Engineer: The target is a ubiquitin-like domain-containing protein from Rhizophagus irregularis.

Target sequence: MKITFTTESAEVHELEVDSQMELENIKALIETMTGIAPADQILFHHEQELTDPKKTLEQYGVIQDDILFLKKSPSSSQPSSTAAEHISQFVLSRPDLMQQLLQVSYLKDFCQLLNELNT

Starting minibinder: SNLSPAFANLSYDDQIIILEFLLILYRILERMARRKGNRRILRRARRIRIIIALEYLAAQARRDGDMRNYRINRRQIRRQQQ

Predicted starting complex, target first:
Amino acid sequence: MKITFTTESAEVHELEVDSQMELENIKALIETMTGIAPADQILFHHEQELTDPKKTLEQYGVIQDDILFLKKSPSSSQPSSTAAEHISQFVLSRPDLMQQLLQVSYLKDFCQLLNELNT
Amino acid sequence: SNLSPAFANLSYDDQIIILEFLLILYRILERMARRKGNRRILRRARRIRIIIALEYLAAQARRDGDMRNYRINRRQIRRQQQ
Repeated sequence: MKITFTTESAEVHELEVDSQMELENIKALIETMTGIAPADQILFHHEQELTDPKKTLEQYGVIQDDILFLKKSPSSSQPSSTAAEHISQFVLSRPDLMQQLLQVSYLKDFCQLLNELNT
Repeated sequence: SNLSPAFANLSYDDQIIILEFLLILYRILERMARRKGNRRILRRARRIRIIIALEYLAAQARRDGDMRNYRINRRQIRRQQQ
């Protein structure tokens, strides 16, 4: 099932989800796309808020190519620690994982795309 | 693509830590590609990040013994890799 969601900032995102995927997992995917924690995500289909984490989009009557609206709940803090801080913390706290990380194809793909972007 | 055998031998908590790190890297790459207006690299990076996010959710499901959500997330990974 392919859905589109729009944000308050007018960004448009497409997301393909499994028809049996629960809203909790859908919000986790949206977090990877937007940086908004699932607890701060308010999703609407038309005027209906999607609130039950165990329901699917189909159970809310969402169909292929439907548009959802994503609103961010006001949170008490918005300081995203910088990506540099997260990277530094990983390297300092878990240097034992670096060899396994270097073996993962996703890191090789990252390096290739970064190189292509800078050339 | 397949995760290495060394990765598969890690605990699920350690797999999750590596996948979270990769998600951060890909968010950076997407921001850079968007700033430069490179739509090809942006789409490619986004597609890979979605696969990594599904790997992350599958690892969490396995750690928690949630075989239903594990199966659903693994099926979606296969679709994304086509």

Analyst: All structures and binding effects here are predicted by computation, not measured in a laboratory.

Engineer: What does the first trial, binder substitution N73F, do?

Analyst: Predicted binding is essentially unchanged. In helix 4, asparagine only grazes target M21 and N25. Phenylalanine packs against both, but contacts elsewhere lapse. The starting design remains the incumbent.

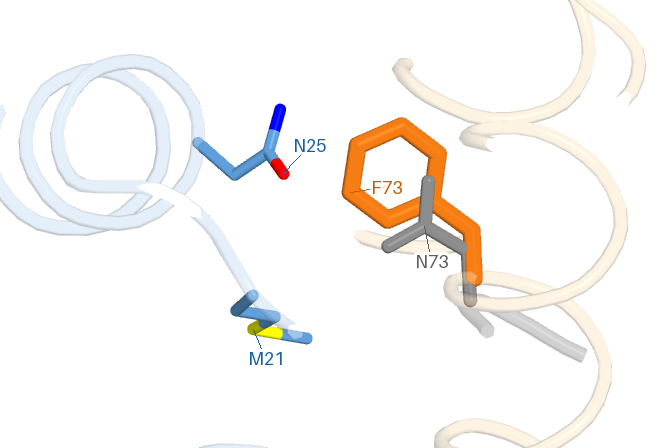
N73F beside target M21 and N25, with the old side chain gray, the new one orange and target residues blue. Throughout, dashed lines are the polar contacts of just the one model drawn; the text follows the consensus of the predictions, so the two can differ.

Engineer: What about L3F/L25I?

Analyst: There is no predicted gain or loss. Either side chain at loop position 3 rests on target Y106. In helix 2, isoleucine keeps target F110 but loses I87, a change the design appears to tolerate.

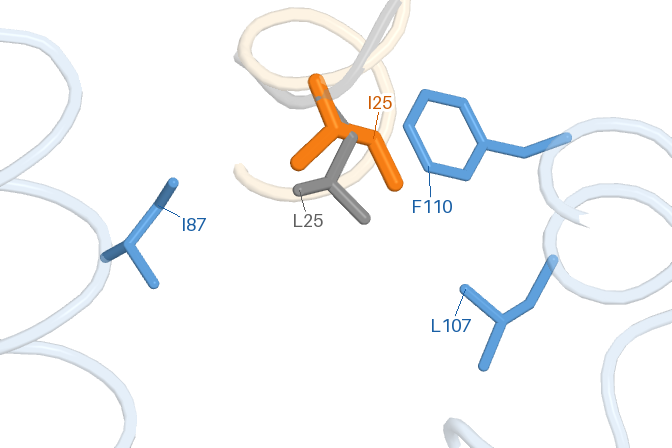
L25I with target I87, L107 and F110.

Engineer: And L25M/R68L?

Analyst: Predicted affinity holds level. Flexible methionine adds target A83 and H86 to leucine's partners, while R68L gives up helix 4's salt bridge to target E22. The effects may cancel, or both may be small.

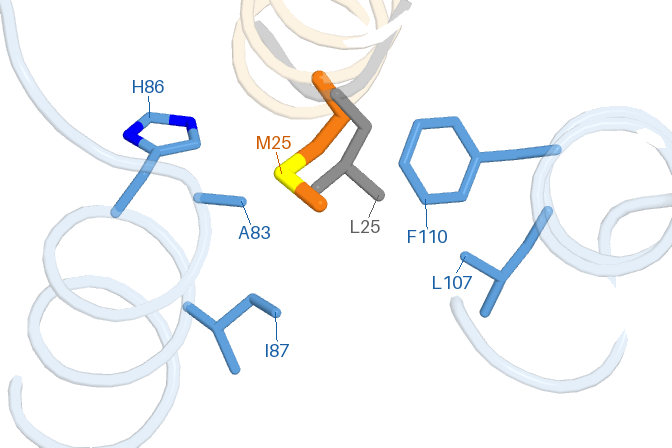
L25M with target A83, H86, I87, L107 and F110.

Engineer: How does F21Y/L25W fare?

Analyst: Predicted binding is weaker. Binder F21 lies against target I87, F90 and L101, whereas tyrosine retains only F90. Tryptophan keeps target F110 but trades I87 for L101 and L107. A hydroxyl and a bulky ring may fit this hydrophobic patch poorly, though neither is tested alone.

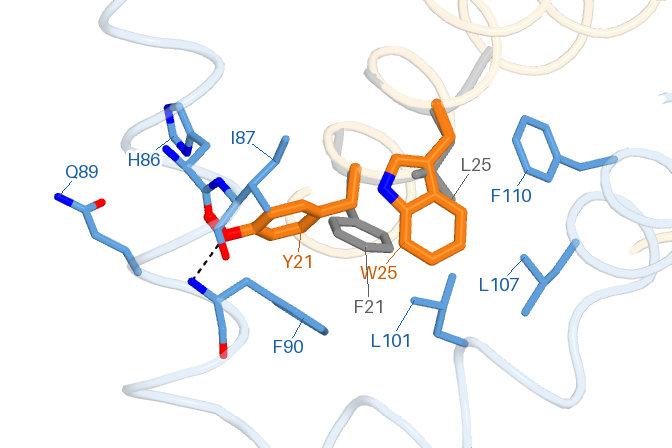
F21Y/L25W with target H86, I87, Q89, F90, L101, L107 and F110.

Engineer: What happens with I24V/R79W?

Analyst: Predicted binding stays about the same. The smaller valine in helix 2 still reaches target A83 and H86. Tryptophan in helix 4 loses the salt bridge to target D18 and finds no lasting partner, so that bridge looks dispensable.

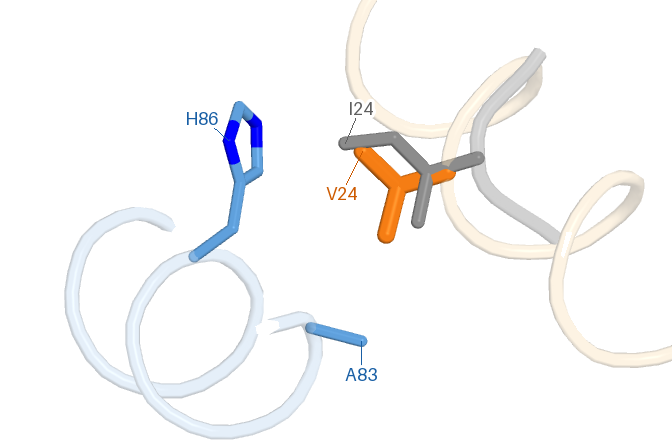
I24V with target A83 and H86.

Engineer: And R44V/N69R?

Analyst: The pair is neutral for predicted affinity. Valine in helix 3 contacts target L113, as arginine does. In helix 4, N69R exchanges a hydrogen bond to target N25 for a salt bridge to E22, but nearby target K54 may repel the new charge.

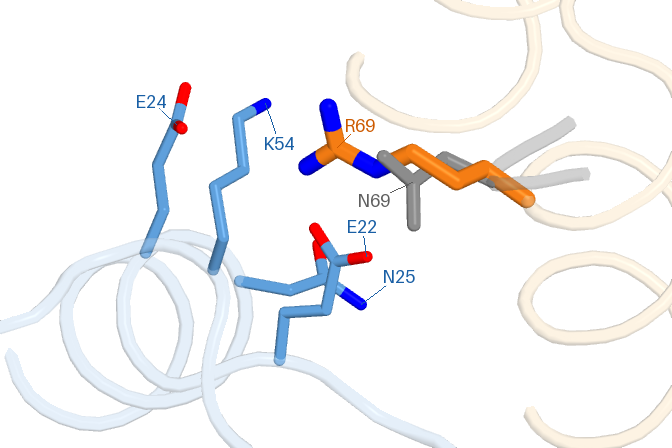
N69R with target E22, E24, N25 and K54.

Engineer: What does R79Y do?

Analyst: It leaves predicted binding where it is. The salt bridge to target D18 gives way to packing on target E16, again suggesting that this position needs no charge.

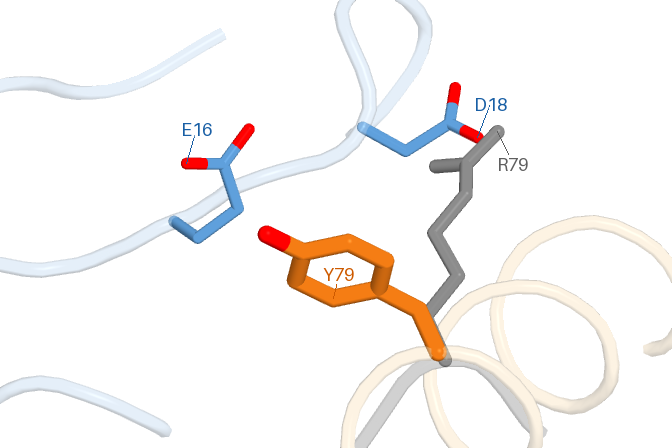
R79Y with target E16 and D18.

Engineer: What about R27K/K36E in helix 2?

Analyst: Predicted affinity is much the same. Binder R27 only brushes target T32, and lysine makes no persistent contact. K36E loses a hydrogen bond to target N118 but still lies against L117, so even charge reversal seems tolerated there.

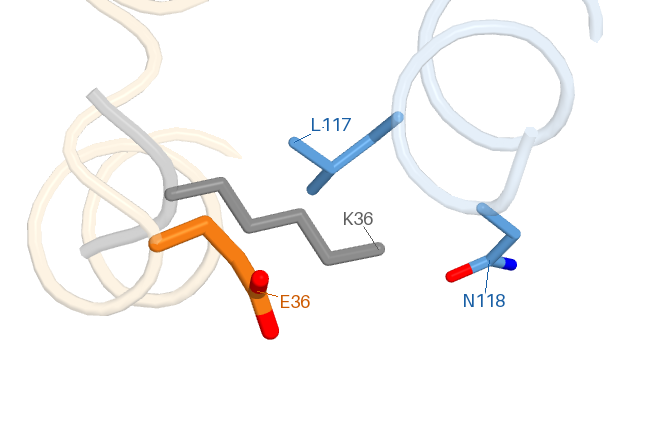
K36E with target L117 and N118.

Engineer: How does D14E/L29R turn out?

Analyst: It brings a large predicted loss. Both acids at position 14 pair with target R94, but glutamate loses the packing on L97. Binder L29, also in helix 2, sits against target F110, L113 and L114. Arginine loses L114 and forms a salt bridge to D109. A long, charged side chain among these hydrophobic residues is a plausible cause, though D14E may contribute. The starting design is still the incumbent.

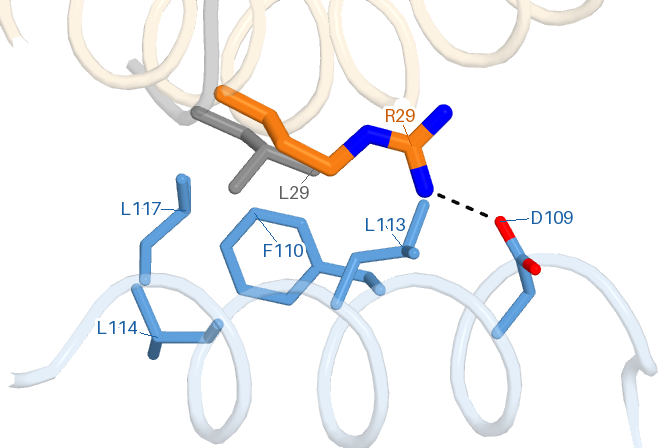
L29R with target D109, F110, L113, L114 and L117.

Engineer: And I51E/A53L in helix 3?

Analyst: Predicted binding is stronger, and this becomes the incumbent. Position 51 contacts target Y106 before and after. Alanine at 53 touches target T32, while leucine reaches A28 and L29, plausibly covering more hydrophobic surface on that helix. Binder R27 and R49 also gain salt bridges to target E31. Neither substitution can claim sole credit.

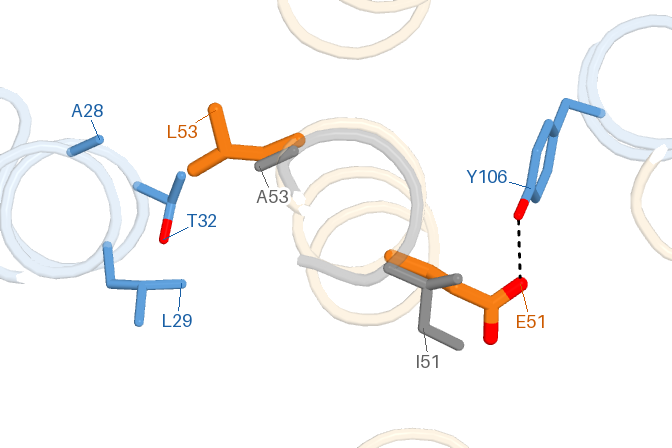
I51E/A53L with target A28, L29, T32 and Y106.

Engineer: What does R68N do to that design?

Analyst: Predicted affinity barely moves. Arginine's hydrogen bond to target Q20 and salt bridge to E22 both disappear, with nothing replacing them. Such polar pairs often add little because water competes for them.

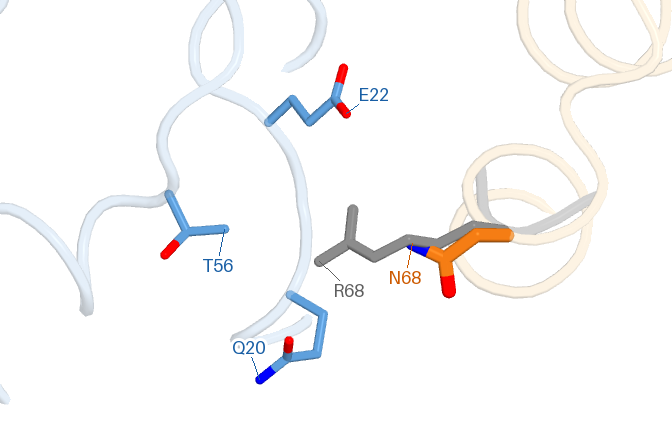
R68N with target Q20, E22 and T56.

Engineer: And E51D?

Analyst: No predicted gain or loss emerges. The shorter acid still meets target Y106, so the extra length seems unimportant.

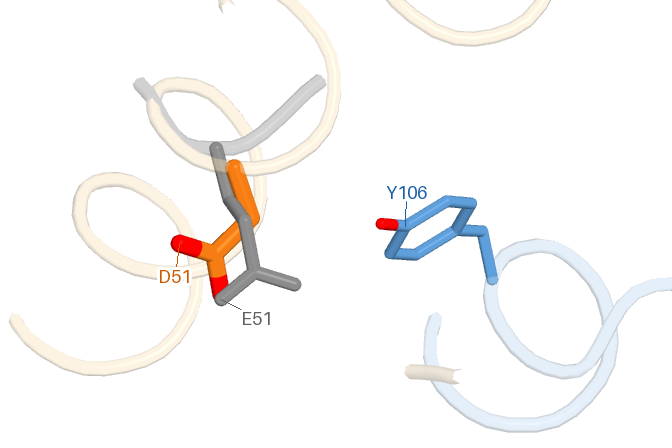
E51D beside target Y106, with the old binder laid onto the new pose.

Engineer: How about I24L/L53I?

Analyst: Predicted affinity is lower, so the incumbent stands. Leucine at 24 keeps target H86 but loses A83. Isoleucine at 53 leaves target A28 and L29 for T32. Both swaps preserve size and hydrophobicity, which points to the position of the side-chain branch mattering at one or both sites.

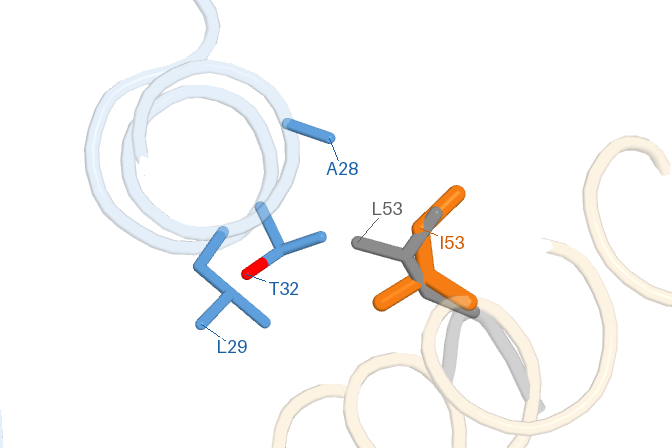
L53I with target A28, L29 and T32.

Engineer: What comes of I50L/L57M?

Analyst: Predicted binding is comparable to the incumbent's. Both helix 3 positions keep their partners, target T32 for 50 and target N25 for 57, consistent with conservative swaps.

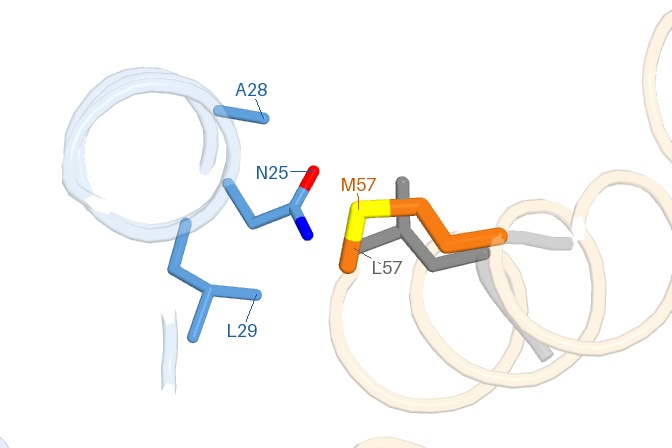
L57M with target N25, A28 and L29.

Engineer: And F7V/L29N?

Analyst: Predicted affinity is about level. Valine in helix 1 keeps target V104 and adds Q100. Asparagine loses target L113 and L114, but stays against F110 and hydrogen-bonds to its backbone. Position 29 can therefore accept a polar residue. If arginine drives the earlier loss, its length or charge is the likelier reason.

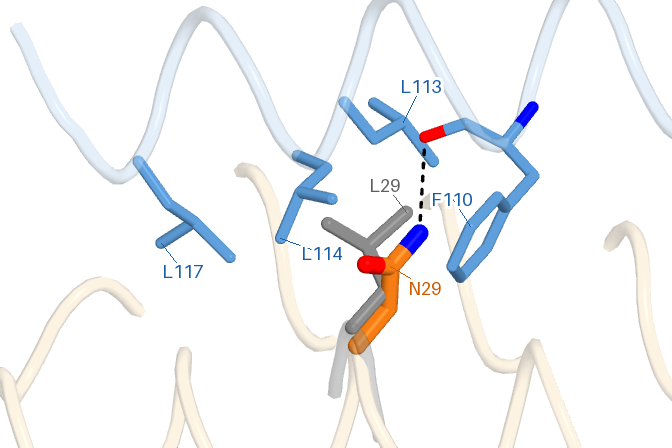
L29N with target F110, L113, L114 and L117.

Engineer: What about N73S/R79N?

Analyst: The prediction shows no real change in binding. Position 73 loses its faint contact with target M21 and N25, and position 79 loses its packing and salt bridge, now with target E16. Neither helix 4 position seems to contribute much.

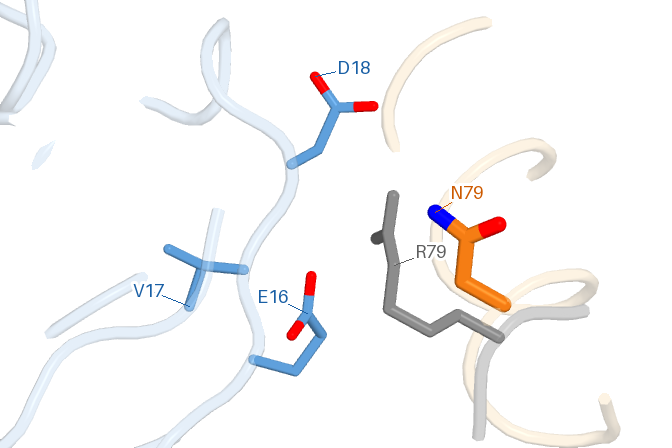
R79N with target E16, V17 and D18.

Engineer: How does I17A/L57M fare?

Analyst: It gives a predicted gain and becomes the incumbent. In helix 2, isoleucine packs against target F90 and L97, whereas alanine merely skims them and R94. Methionine retains target N25, and binder R46 gains a hydrogen bond to the backbone of target T32. Since L57M is neutral alongside I50L, I17A may be responsible, perhaps by easing crowding, but it is not isolated.

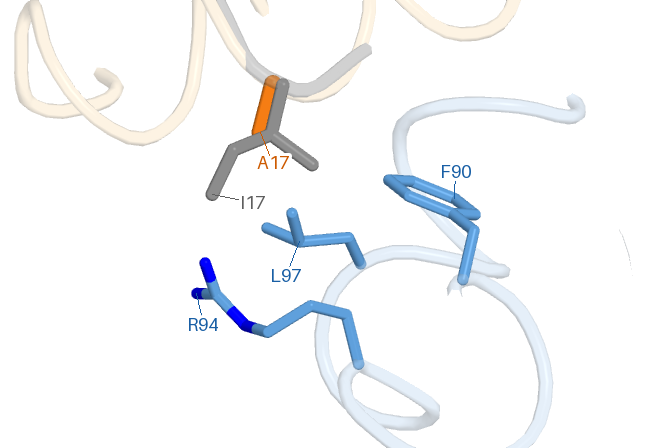
I17A with target F90, R94 and L97.

Engineer: And A17L/L53A?

Analyst: Predicted binding is far weaker, and the incumbent stays. Leucine at 17 restores packing on target L97, while alanine at 53 gives up target A28 and L29 for T32. Binder R46 loses its hydrogen bond too. This fits a preference for a small residue at 17 and leucine at 53, without separating the effects.

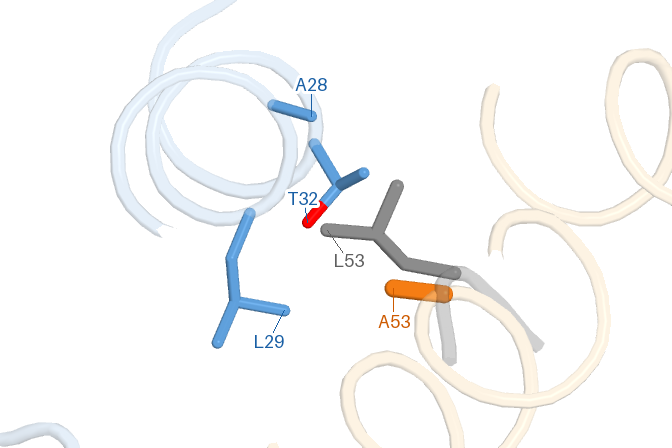
L53A with target A28, L29 and T32.

Engineer: What does I50V do?

Analyst: Predicted affinity is higher, making this the incumbent. Valine rests on target T32 just as isoleucine does. Elsewhere, binder N69 switches its hydrogen bond from target N25 to E22, R46 loses its bond to T32, and Y26 loses its packing on target Y106. These contacts do not readily explain the gain.

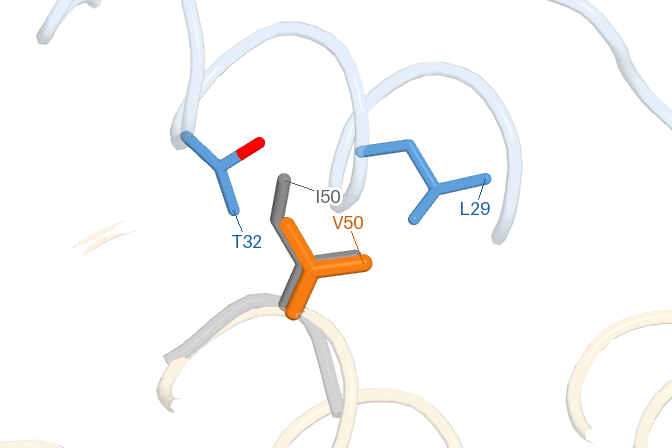
I50V with target L29 and T32.

Engineer: Which design is best overall?

Analyst: The one carrying I17A/I50V/I51E/A53L/L57M. Its predicted binding is far stronger than the starting design's, and its modelled interface is confident.

Final sequence: SNLSPAFANLSYDDQIAILEFLLILYRILERMARRKGNRRILRRARRIRVEILLEYMAAQARRDGDMRNYRINRRQIRRQQQ

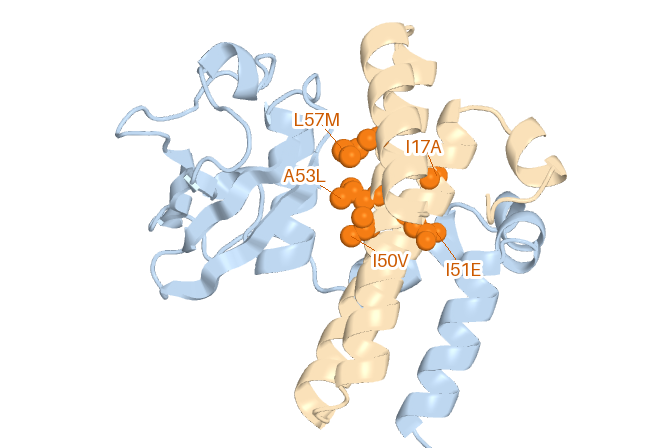
The whole final complex, with the target pale blue, the binder pale orange and side chains that differ from the start as orange spheres.

Engineer: What does this target want from a binder?

Analyst: The predictions favor hydrophobic coverage of two regions. In the first, binder F21, L22, I24, L25 and L29 lie along target I87, F90, L101, L107, F110 and their neighbors. Binder M32 and I41 extend this to target L117, Y26 hydrogen-bonds to the target backbone, and D14 pairs with target R94. Several of these are never varied, so their importance is inferred from contacts. Phenylalanine suits position 21, medium-sized nonpolar side chains suit 25, and alanine appears to suit 17.

In the second region, binder helix 3 meets target A28, L29 and T32. Here the predictions favor leucine at 53 and valine at 50, with binder R27 and R49 pairing with target E31. Either acid serves at 51, while 68, 73 and 79 tolerate varied side chains.

The combinations to avoid are F21Y/L25W, D14E/L29R, I24L/L53I and A17L/L53A, each a predicted loss whose cause could lie in either substitution. More contact is not reliably better, and the predictions seem to favor a side chain whose size and shape fit its site.